# Antibody Fv variants against a stress-response A/B barrel protein

## The starting design and its footprint

The starting design was an antibody Fv modelled against a largely helical surface of a bacterial stress-response A/B barrel domain-containing protein. All structures and changes in binding described here were computed, not measured.

Target sequence: MITHIVMWRLKDENKEANKLEIKRLLEDLKGKIEVLESIAVSFNDPQSDPKNFEVILHTTFKNLQDLDIYAKHPEHLKVVDFIKSVVTERVAIDY

Starting design: VH: QVQLVQSGAEVKKPGSSVKVSCKASGYTFSVYGIHWVRQAPGQGLEWMGEIVPRYSYTDYNQRFKGRVTITADESTSTAYMELSSLRSEDTAVYYCARGNYLLIGALDIWGQGTLVTVSS VL: DIVMTQTPLSLSVTPGQPASISCRSSQSLLDSYGYRSLHWYLQKPGQSPQLLIYEASNRASGVPDRFSGSGSGTDFTLKISRVEAEDVGVYYCMQLVQPPRTFGQGTKLEIK

This is the structural model for those sequences.
Amino acid sequence: MITHIVMWRLKDENKEANKLEIKRLLEDLKGKIEVLESIAVSFNDPQSDPKNFEVILHTTFKNLQDLDIYAKHPEHLKVVDFIKSVVTERVAIDY
Amino acid sequence: QVQLVQSGAEVKKPGSSVKVSCKASGYTFSVYGIHWVRQAPGQGLEWMGEIVPRYSYTDYNQRFKGRVTITADESTSTAYMELSSLRSEDTAVYYCARGNYLLIGALDIWGQGTLVTVSS
Amino acid sequence: DIVMTQTPLSLSVTPGQPASISCRSSQSLLDSYGYRSLHWYLQKPGQSPQLLIYEASNRASGVPDRFSGSGSGTDFTLKISRVEAEDVGVYYCMQLVQPPRTFGQGTKLEIK
């Protein structure tokens, strides 16, 4: 099993609306991408450190080959195109 | 067949505005970017701005100081670029081009170009 | 703004000989997803630009394999292994890592 975690910082412009849209678009990938085992998006707690990353993605896959299929999938690339337009920073870890 | 067809050439006076249309066909209009790029006679390419119609996301080259407005009408699959307060140095061919998210945003389909001439 | 600098600005090449065009950016063109957001276009005389290479090294549909792209970071190269008469035109690199999107100045390729 591979766990793929991504975190983002957003641009200041329309930040709260964009956070909700990121969550909606990413979680809608469940059922569109066969290799995607689980997906969930959450937000930094409003009472936590505002310097933290603001949005987190948690996904799981059977193996690294399936993660690569997800990464290159047309439905995922469409969502990536939107996310790149509204974020300033991205970090990721696979384990 | 994917294509972008632009409106015809225009002759304008300084201080006026021009609105160029870009009609898309053969693909799902709303989810691809539309970019506007201009080329003055004998010069290189200059990016003016972009829109992704579904998200109403727009971004502009600030060099134009708010003179450019880009819009899209999903019901007609048409993008528009309006340039206001025209000057003689705005004489150029104006292109629309599709940003393809499958190709990392590359401009894979271009319109035929629209010549805008600004003269008194 | 990311400044894109092409060299040379003009190339005169004997048919069948190789050509090489450099594109240098003022900042890294690696986007937040690890893609090289650098694309190459060819504008043939009297035509609209056409996509040649996307993401630094991938040929667009219908582009002959004599065209290749390479590079990373701030330094990118377009190569034509054997120039043909139909390759005449102006070559542009373009970044889409951040707005404003910017082009290089263009490299005019002519047949000697």
């Amino acid at each position: 099993m591979i766990t793929h975690i991504v975190m983002w910082r957003l641009k200041d412009e329309n930040k709260e609306a964009n956070k909700l849209e990121i969550k909606r678009l990413l979680e809608d990938l469940k059922g569109k991408i066969e290799v995607l085992e689980s997906i969930a998006v959450s937000f930094n707690d409003p009472q936590s450190d505002p310097k933290n990353f603001e949005v987190i993605l948690h996904t799981t896959f059977k193996n690294l080959q399936d993660l690569d299929i997800y990464a290159k999938h047309p439905e995922h690339l469409k969502v990536v195109d939107f996310i790149k337009s509204v974020v300033t920073e991205r970090v990721a870890i696979d384990y | 067949q994917v294509q972008l067809v632009q409106s015809g050439a225009e002759v304008k006076k300084p201080g006026s505005s021009v609105k160029v249309s870009c009609k898309a066909s053969g693909y799902t209009f709303s989810v691809y970017g539309i970019h506007w790029v201009r080329q003055a006679p004998g010069q290189g390419l200059e990016w003016m701005g972009e829109i992704v119609p579904r998200y109403s996301y727009t971004d502009y080259n600030q060099r134009f100081k708010g003179r450019v407005t880009i819009t899209a009408d999903e019901s007609t699959s048409t993008a528009y670029m309006e340039l206001s307060s025209l000057r003689s140095e705005d004489t150029a061919v104006y292109y629309c081009a599709r940003g393809n998210y499958l190709l990392i945003g590359a401009l894979d389909i271009w319109g035929q170009g629209t010549l805008v001439t600004v003269s008194s | 703004d990311i400044v894109m600098t092409q060299t040379p600005l003009s190339l005169s090449v004997t048919p069948g000989q190789p050509a090489s065009i450099s594109c240098r950016s003022s900042q890294s063109l690696l986007d937040s997803y690890g893609y090289r957001s650098l694309h190459w276009y060819l504008q043939k005389p009297g035509q609209s630009p056409q996509l040649l290479i996307y993401e630094a090294s991938n040929r667009a549909s219908g582009v002959p394999d004599r065209f290749s792209g390479s590079g990373s970071g701030t330094d990118f190269t377009l190569k034509i292994s054997r120039v043909e008469a139909e390759d005449v035109g102006v070559y542009y690199c373009m970044q889409l890592v951040q707005p404003p999107r910017t082009f290089g100045q263009g490299t005019k390729l002519e047949i000697k």

Residues are numbered sequentially along each chain, without an antibody numbering scheme.

In CDR-H3, heavy-chain Tyr101 lay against target Leu77, Lys78 and Asp81, while heavy-chain Leu102 rested on Pro74. Heavy-chain Val31, in CDR-H1, also met target Lys78. From CDR-H2, heavy-chain Tyr55 contacted target Leu25 and Phe82, and heavy-chain Tyr57 reached Ser85. In CDR-L1, light-chain Asp31 formed a salt bridge with target Lys84, and light-chain Tyr33 hydrogen-bonded to Trp8 while nestling among Val80, Ile83, Lys84 and Arg90.

Each candidate carried one mutation and was compared with the baseline, the best design up to that point.

## CDR-H3 along the target helix

Heavy-chain Y101F gave a predicted loss of binding. The tyrosine had lain against target Leu77, Lys78 and Asp81, but with phenylalanine the complex could not be placed reliably. The two side chains differ only by a hydroxyl, which may have suited these partly charged surroundings, although no hydrogen bond had been identified for it.

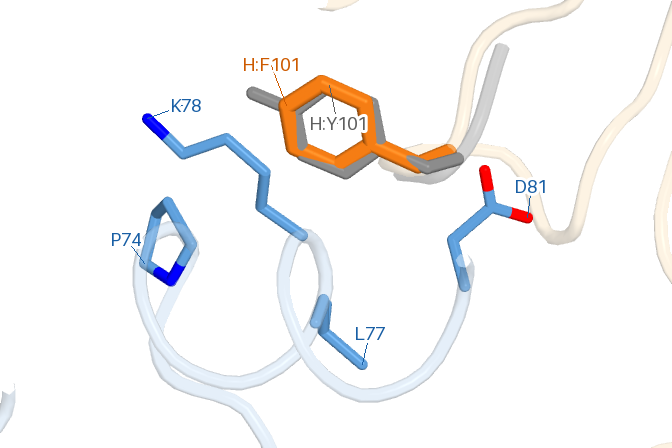
Heavy-chain Y101F beside target Pro74, Leu77, Lys78 and Asp81, with the old side chain in gray, the new one in orange and target residues in blue. Dashes in these pictures mark polar contacts in a single prediction; some don't hold up in repeat predictions, and the text doesn't count them.

With heavy-chain I104T, predicted binding was much weaker. Isoleucine had only grazed target Lys84, and the candidate had no dependable binding pose. So faint a contact did not explain the size of the loss. Possibly the isoleucine supported the loop's shape in a way that the smaller, more polar threonine could not.

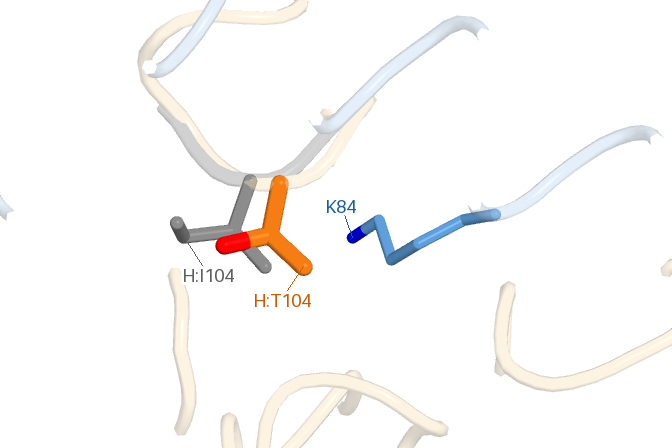
Heavy-chain I104T near target Lys84, with the candidate laid onto the baseline's pose.

## The tyrosines of CDR-L1 and CDR-H2

Light-chain Y33F scored far below the baseline. The tyrosine had hydrogen-bonded to target Trp8 and fitted against Val80, Ile83, Lys84 and Arg90. Phenylalanine keeps the ring but lacks the hydroxyl, which suggested that the bond to Trp8 mattered. The candidate's placement was too uncertain to show which contacts survived.

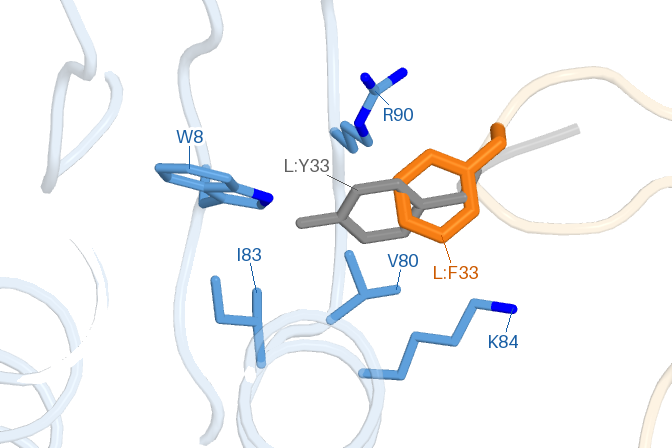
Light-chain Y33F among target Trp8, Val80, Ile83, Lys84 and Arg90.

Heavy-chain Y55K was predicted to diminish binding. The aromatic ring had rested against target Leu25 and Phe82, and no trustworthy arrangement emerged with lysine. A flexible, charged side chain was probably a poor substitute for a flat ring on these hydrophobic residues.

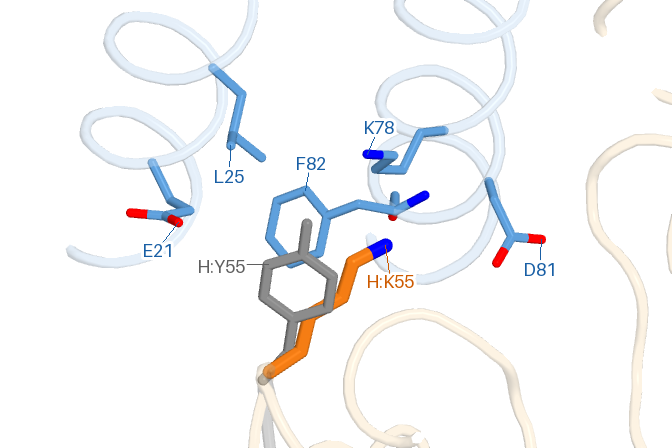
Heavy-chain Y55K laid onto the baseline's pose, near target Glu21, Leu25 and Phe82.

For light-chain Y33S, the result was a large predicted loss. The model did not settle on a reliable complex, so new contacts could not be assigned. Serine has a hydroxyl, but it was presumably too short to reach target Trp8 or fill the space beside Val80 and Ile83. Together with the phenylalanine result, this suggested that the site called for both ring and hydroxyl.

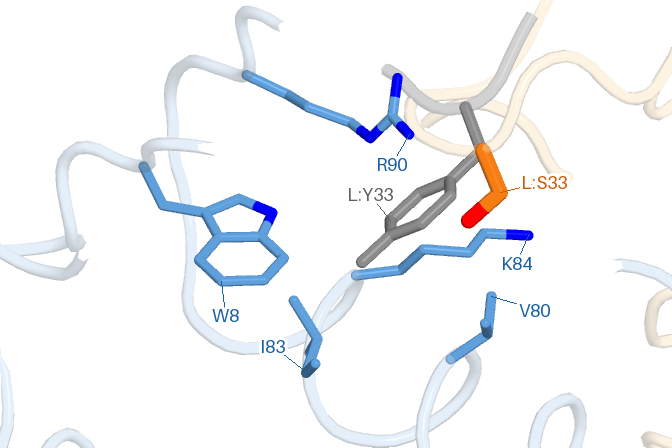
Light-chain Y33S with target Trp8, Val80, Ile83, Lys84 and Arg90.

## The heavy chain around target Asp81

Heavy-chain G33H produced a large predicted gain and was carried forward as the new baseline. Glycine had made no consistent contact with the target, whereas histidine lay against Asp81 and hydrogen-bonded to it. The imidazole ring can donate a hydrogen bond to a carboxylate, which likely made it a good partner here.

Contacts also shifted in CDR-H2. Heavy-chain Tyr55 left target Leu25 and gained a hydrogen bond to Glu21, while heavy-chain Tyr57 left Ser85 to lean on Asn18 and hydrogen-bond to it. Some of the benefit may have come from this rearrangement.

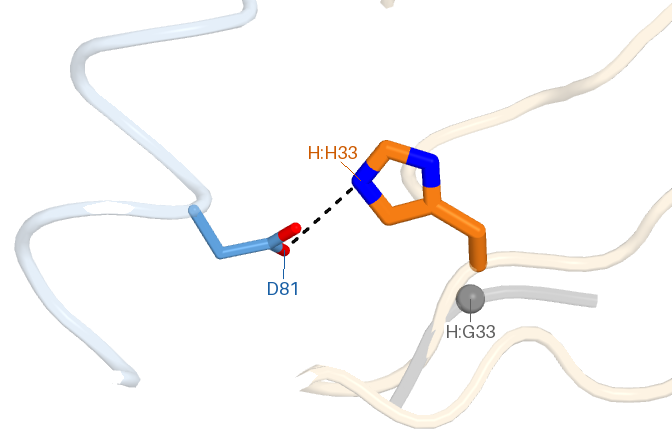
Heavy-chain G33H next to target Asp81.

The modelled interaction got weaker with heavy-chain Y101A. Alanine still touched target Asp81 but lost the tyrosine's contacts with Leu77 and Lys78. Elsewhere, light-chain Tyr35 gained a hydrogen bond to the backbone of target Ala71, which apparently did not make up for removing the ring from the helix.

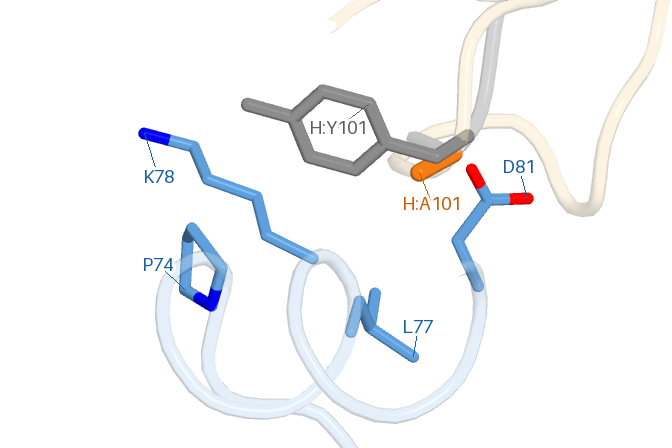
Heavy-chain Y101A alongside target Pro74, Leu77, Lys78 and Asp81.

## CDR-L1 at the target strand

Light-chain S32L was predicted to boost binding, and it joined heavy-chain G33H in the baseline. Serine had contacted target Arg90 and made a backbone hydrogen bond to it. Leucine gave up that bond but lay against both Glu89 and Arg90. These charged residues have nonpolar stretches below their tips, and covering them may have outweighed the lost bond.

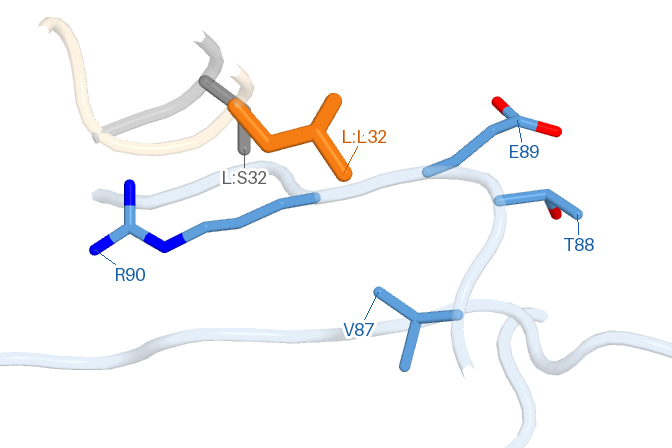
Light-chain S32L beside target Val87, Thr88, Glu89 and Arg90.

## CDR-H2 and CDR-H1 near target Phe82

Heavy-chain Y57L left predicted binding about the same, so the baseline kept its tyrosine. That residue had hydrogen-bonded to target Asn18 and rested against Asn18, Phe82 and Val86, while leucine only brushed Phe82, Ser85 and Val86. The contacts did not explain why this exchange made so little difference.

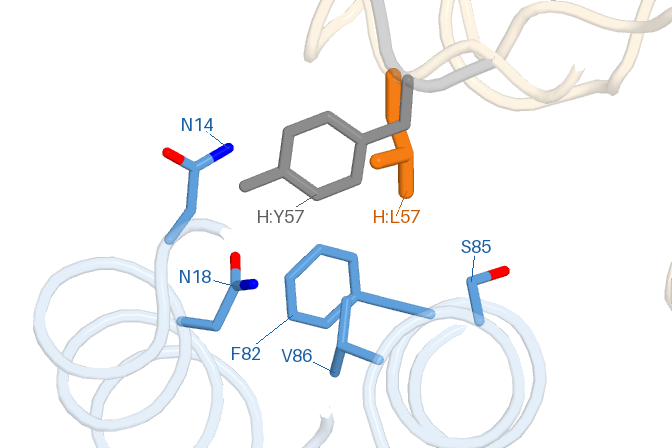
Heavy-chain Y57L with target Asn14, Asn18, Phe82, Ser85 and Val86.

The candidate with heavy-chain Y55N scored below the baseline. Tyrosine had hydrogen-bonded to target Glu21 and pressed against both Glu21 and Phe82, but asparagine kept only a glancing contact with Phe82. Although its amide can form hydrogen bonds, it seemed too short to span the two target residues.

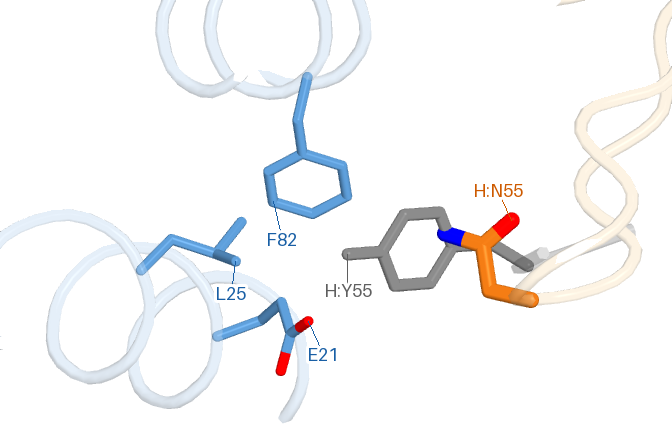
Heavy-chain Y55N near target Glu21, Leu25 and Phe82.

Heavy-chain H33F made the modelled interaction much weaker. Phenylalanine touched target Asp81 and Ser85 but could not supply histidine's hydrogen bond to Asp81. The bonds from heavy-chain Tyr55 to target Glu21 and from heavy-chain Tyr57 to Asn18 also disappeared. New packing of heavy-chain Tyr55 against target Leu25, and of light-chain Asp31 against Lys84, did not compensate. Histidine's advantage therefore appeared to depend on its polar ring nitrogens, beyond simply filling space.

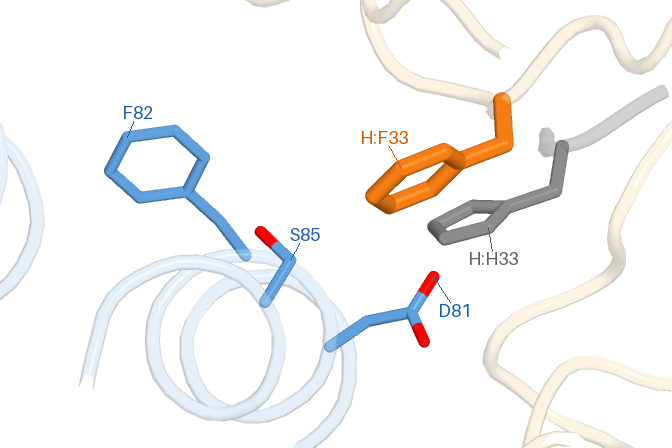
Heavy-chain H33F beside target Asp81, Phe82 and Ser85.

## CDR-L1 beside target Glu89 and Arg90

Light-chain L32E brought a large predicted loss. Glutamate stayed against target Arg90 and made a backbone hydrogen bond to it, but leucine's contact with Glu89 was gone. The neighbouring light-chain Tyr33 also lost its hydrogen bond to target Trp8. Repulsion between the new carboxylate and Glu89 may have disturbed the loop, and no salt bridge with Arg90 appeared in return.

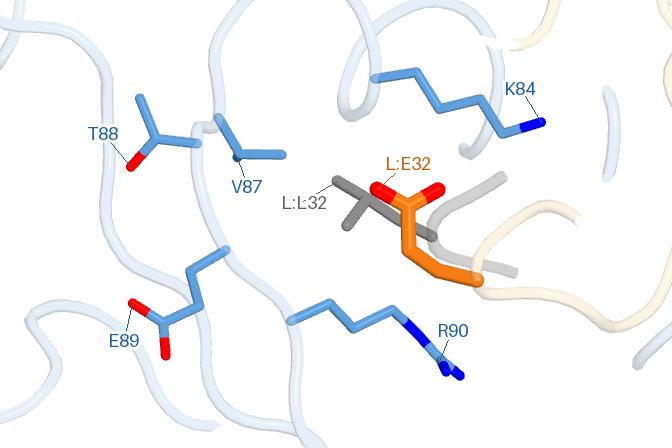
Light-chain L32E with target Lys84, Glu89 and Arg90.

Predicted binding was far weaker with light-chain L32N. Asparagine kept the contact with target Arg90 but lost the one with Glu89. Because it is neutral and close to leucine in size, charge repulsion could not account for both this result and the glutamate one. Loss of nonpolar packing along the strand was the more likely common cause.

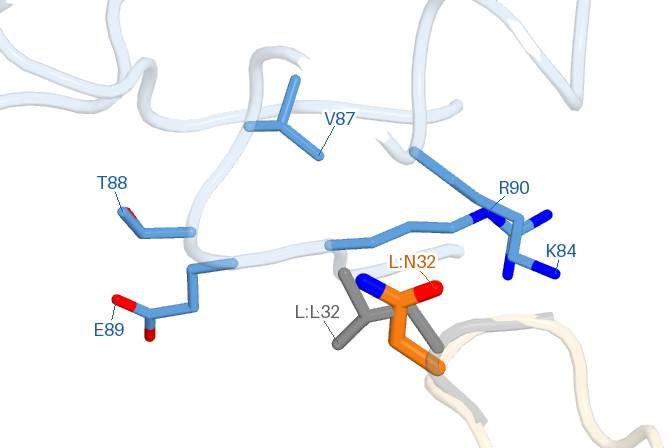
Light-chain L32N near target Lys84, Glu89 and Arg90.

## CDR-H2 beside target Phe82 and Ser85

Heavy-chain V52L scored above the baseline and was retained alongside heavy-chain G33H and light-chain S32L. Valine had had no persistent contact with the target, and leucine, one carbon longer, just reached Phe82 and Ser85. It may have filled a small gap or supported nearby binder side chains, but such light contacts explained the predicted gain only in part.

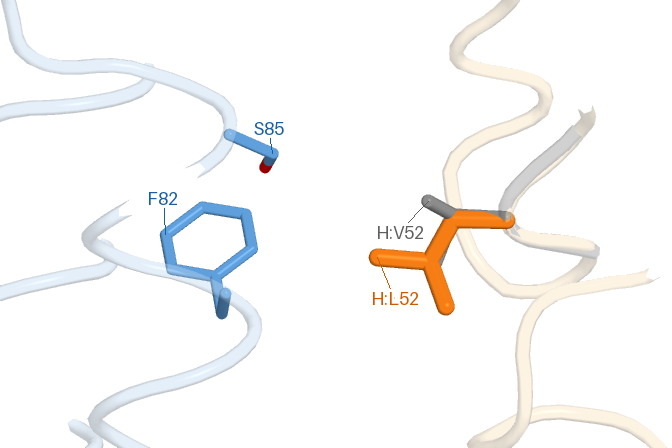
Heavy-chain V52L next to target Phe82 and Ser85.

## The strand and helix contacts of CDR-L1, CDR-H2 and CDR-H3

Light-chain L32W was predicted to diminish binding. Where leucine had covered target Glu89 and Arg90, tryptophan also reached Val87 and Thr88 and made a backbone hydrogen bond to Arg90. Elsewhere, heavy-chain Leu52 settled against target Phe82, heavy-chain Asp59 formed a salt bridge with Lys11, and light-chain Tyr35 met Leu77. These added contacts did not explain the loss. The bulky indole may have carried a cost in strain or in burial of polar groups.

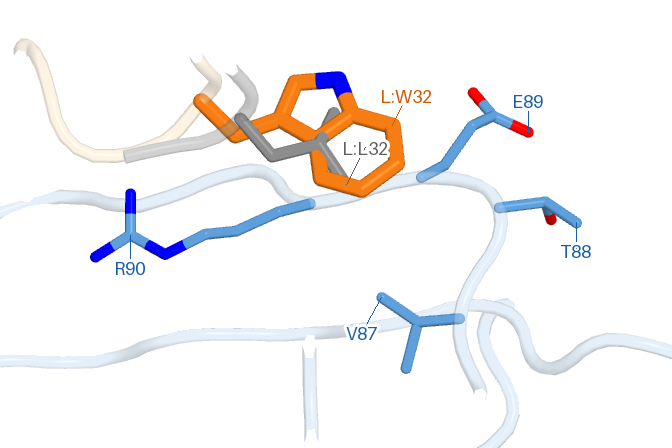
Light-chain L32W along target Val87, Thr88, Glu89 and Arg90.

With heavy-chain Y55R, the modelled interaction got weaker. Arginine still lay against target Glu21 and Phe82, and a salt bridge replaced tyrosine's hydrogen bond to Glu21. A close approach of like charges, between heavy-chain Arg54 and target Arg24, also went away. However, heavy-chain Tyr57 lost its packing against target Asn18 and Val86. Since replacing that tyrosine had been tolerated, this was an incomplete explanation. A rigid ring at heavy-chain position 55 may have mattered more than a matching charge.

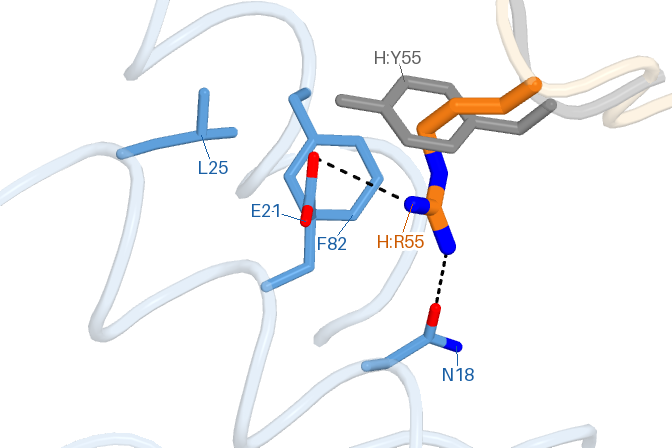
Heavy-chain Y55R among target Asn18, Glu21, Leu25 and Phe82.

Heavy-chain L102F led to a predicted loss. Leucine had rested on target Pro74, and phenylalanine kept that contact while adding Leu77. The contacts alone gave no reason for the decline, though the larger, flatter side chain may have fitted this part of the helix less comfortably.

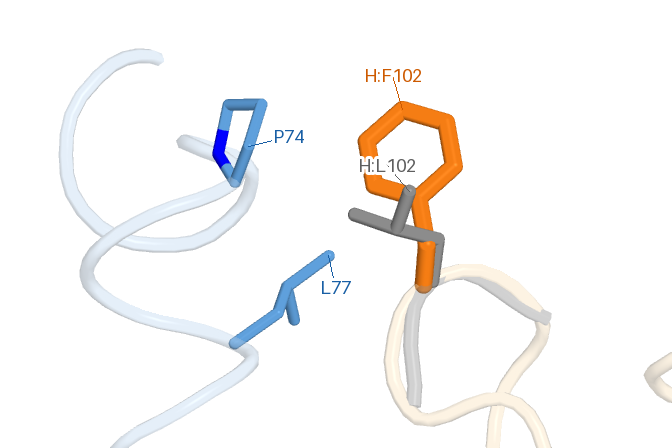
Heavy-chain L102F beside target Pro74 and Leu77.

## The whole interface

The best design overall combined heavy-chain G33H and V52L with light-chain S32L. Its predicted binding was much stronger than that of the starting design, and its interface was modelled with confidence.

Final design: VH: QVQLVQSGAEVKKPGSSVKVSCKASGYTFSVYHIHWVRQAPGQGLEWMGEILPRYSYTDYNQRFKGRVTITADESTSTAYMELSSLRSEDTAVYYCARGNYLLIGALDIWGQGTLVTVSS VL: DIVMTQTPLSLSVTPGQPASISCRSSQSLLDLYGYRSLHWYLQKPGQSPQLLIYEASNRASGVPDRFSGSGSGTDFTLKISRVEAEDVGVYYCMQLVQPPRTFGQGTKLEIK

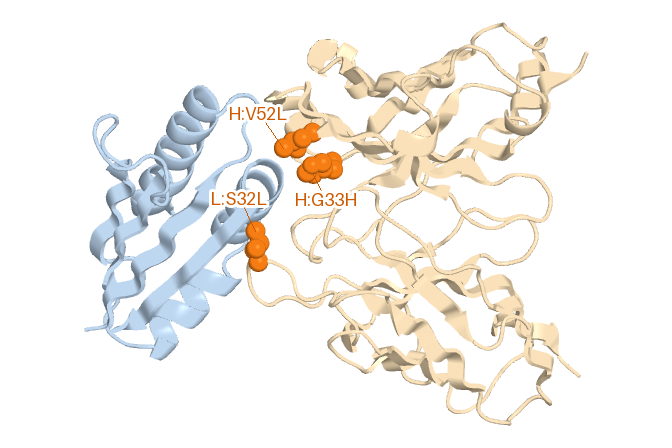
The final complex, with the target in pale blue, the binder in pale orange and the side chains that differ from the start as orange spheres.

The predictions favored a binder that met this target with rings able to form hydrogen bonds: heavy-chain His33 at target Asp81, heavy-chain Tyr55 at Glu21 and against Phe82, and light-chain Tyr33 at Trp8 and against Val80, Lys84 and Arg90. Tyrosine was also preferred at heavy-chain position 101, across target Leu77, Lys78 and Asp81.

Around these rings, the predictions favored medium-sized aliphatic side chains: leucine at light-chain position 32 over target Glu89 and Arg90, leucine at heavy-chain positions 52 and 102, and isoleucine at heavy-chain position 104. Heavy-chain position 57 accepted either tyrosine or leucine. The salt bridge from light-chain Asp31 to target Lys84 and the closeness of heavy-chain Arg54 to target Arg24 both remained in the final model, but neither binder residue was mutated, so their importance was unknown.

The predictions argued against removing the hydrogen-bonding groups from the main rings, exchanging those rings for short or charged side chains, and putting a polar residue in place of light-chain Leu32 or heavy-chain Ile104. They also disfavored the larger aromatics tried at light-chain position 32 and heavy-chain position 102, where touching more of the target came with weaker predicted binding.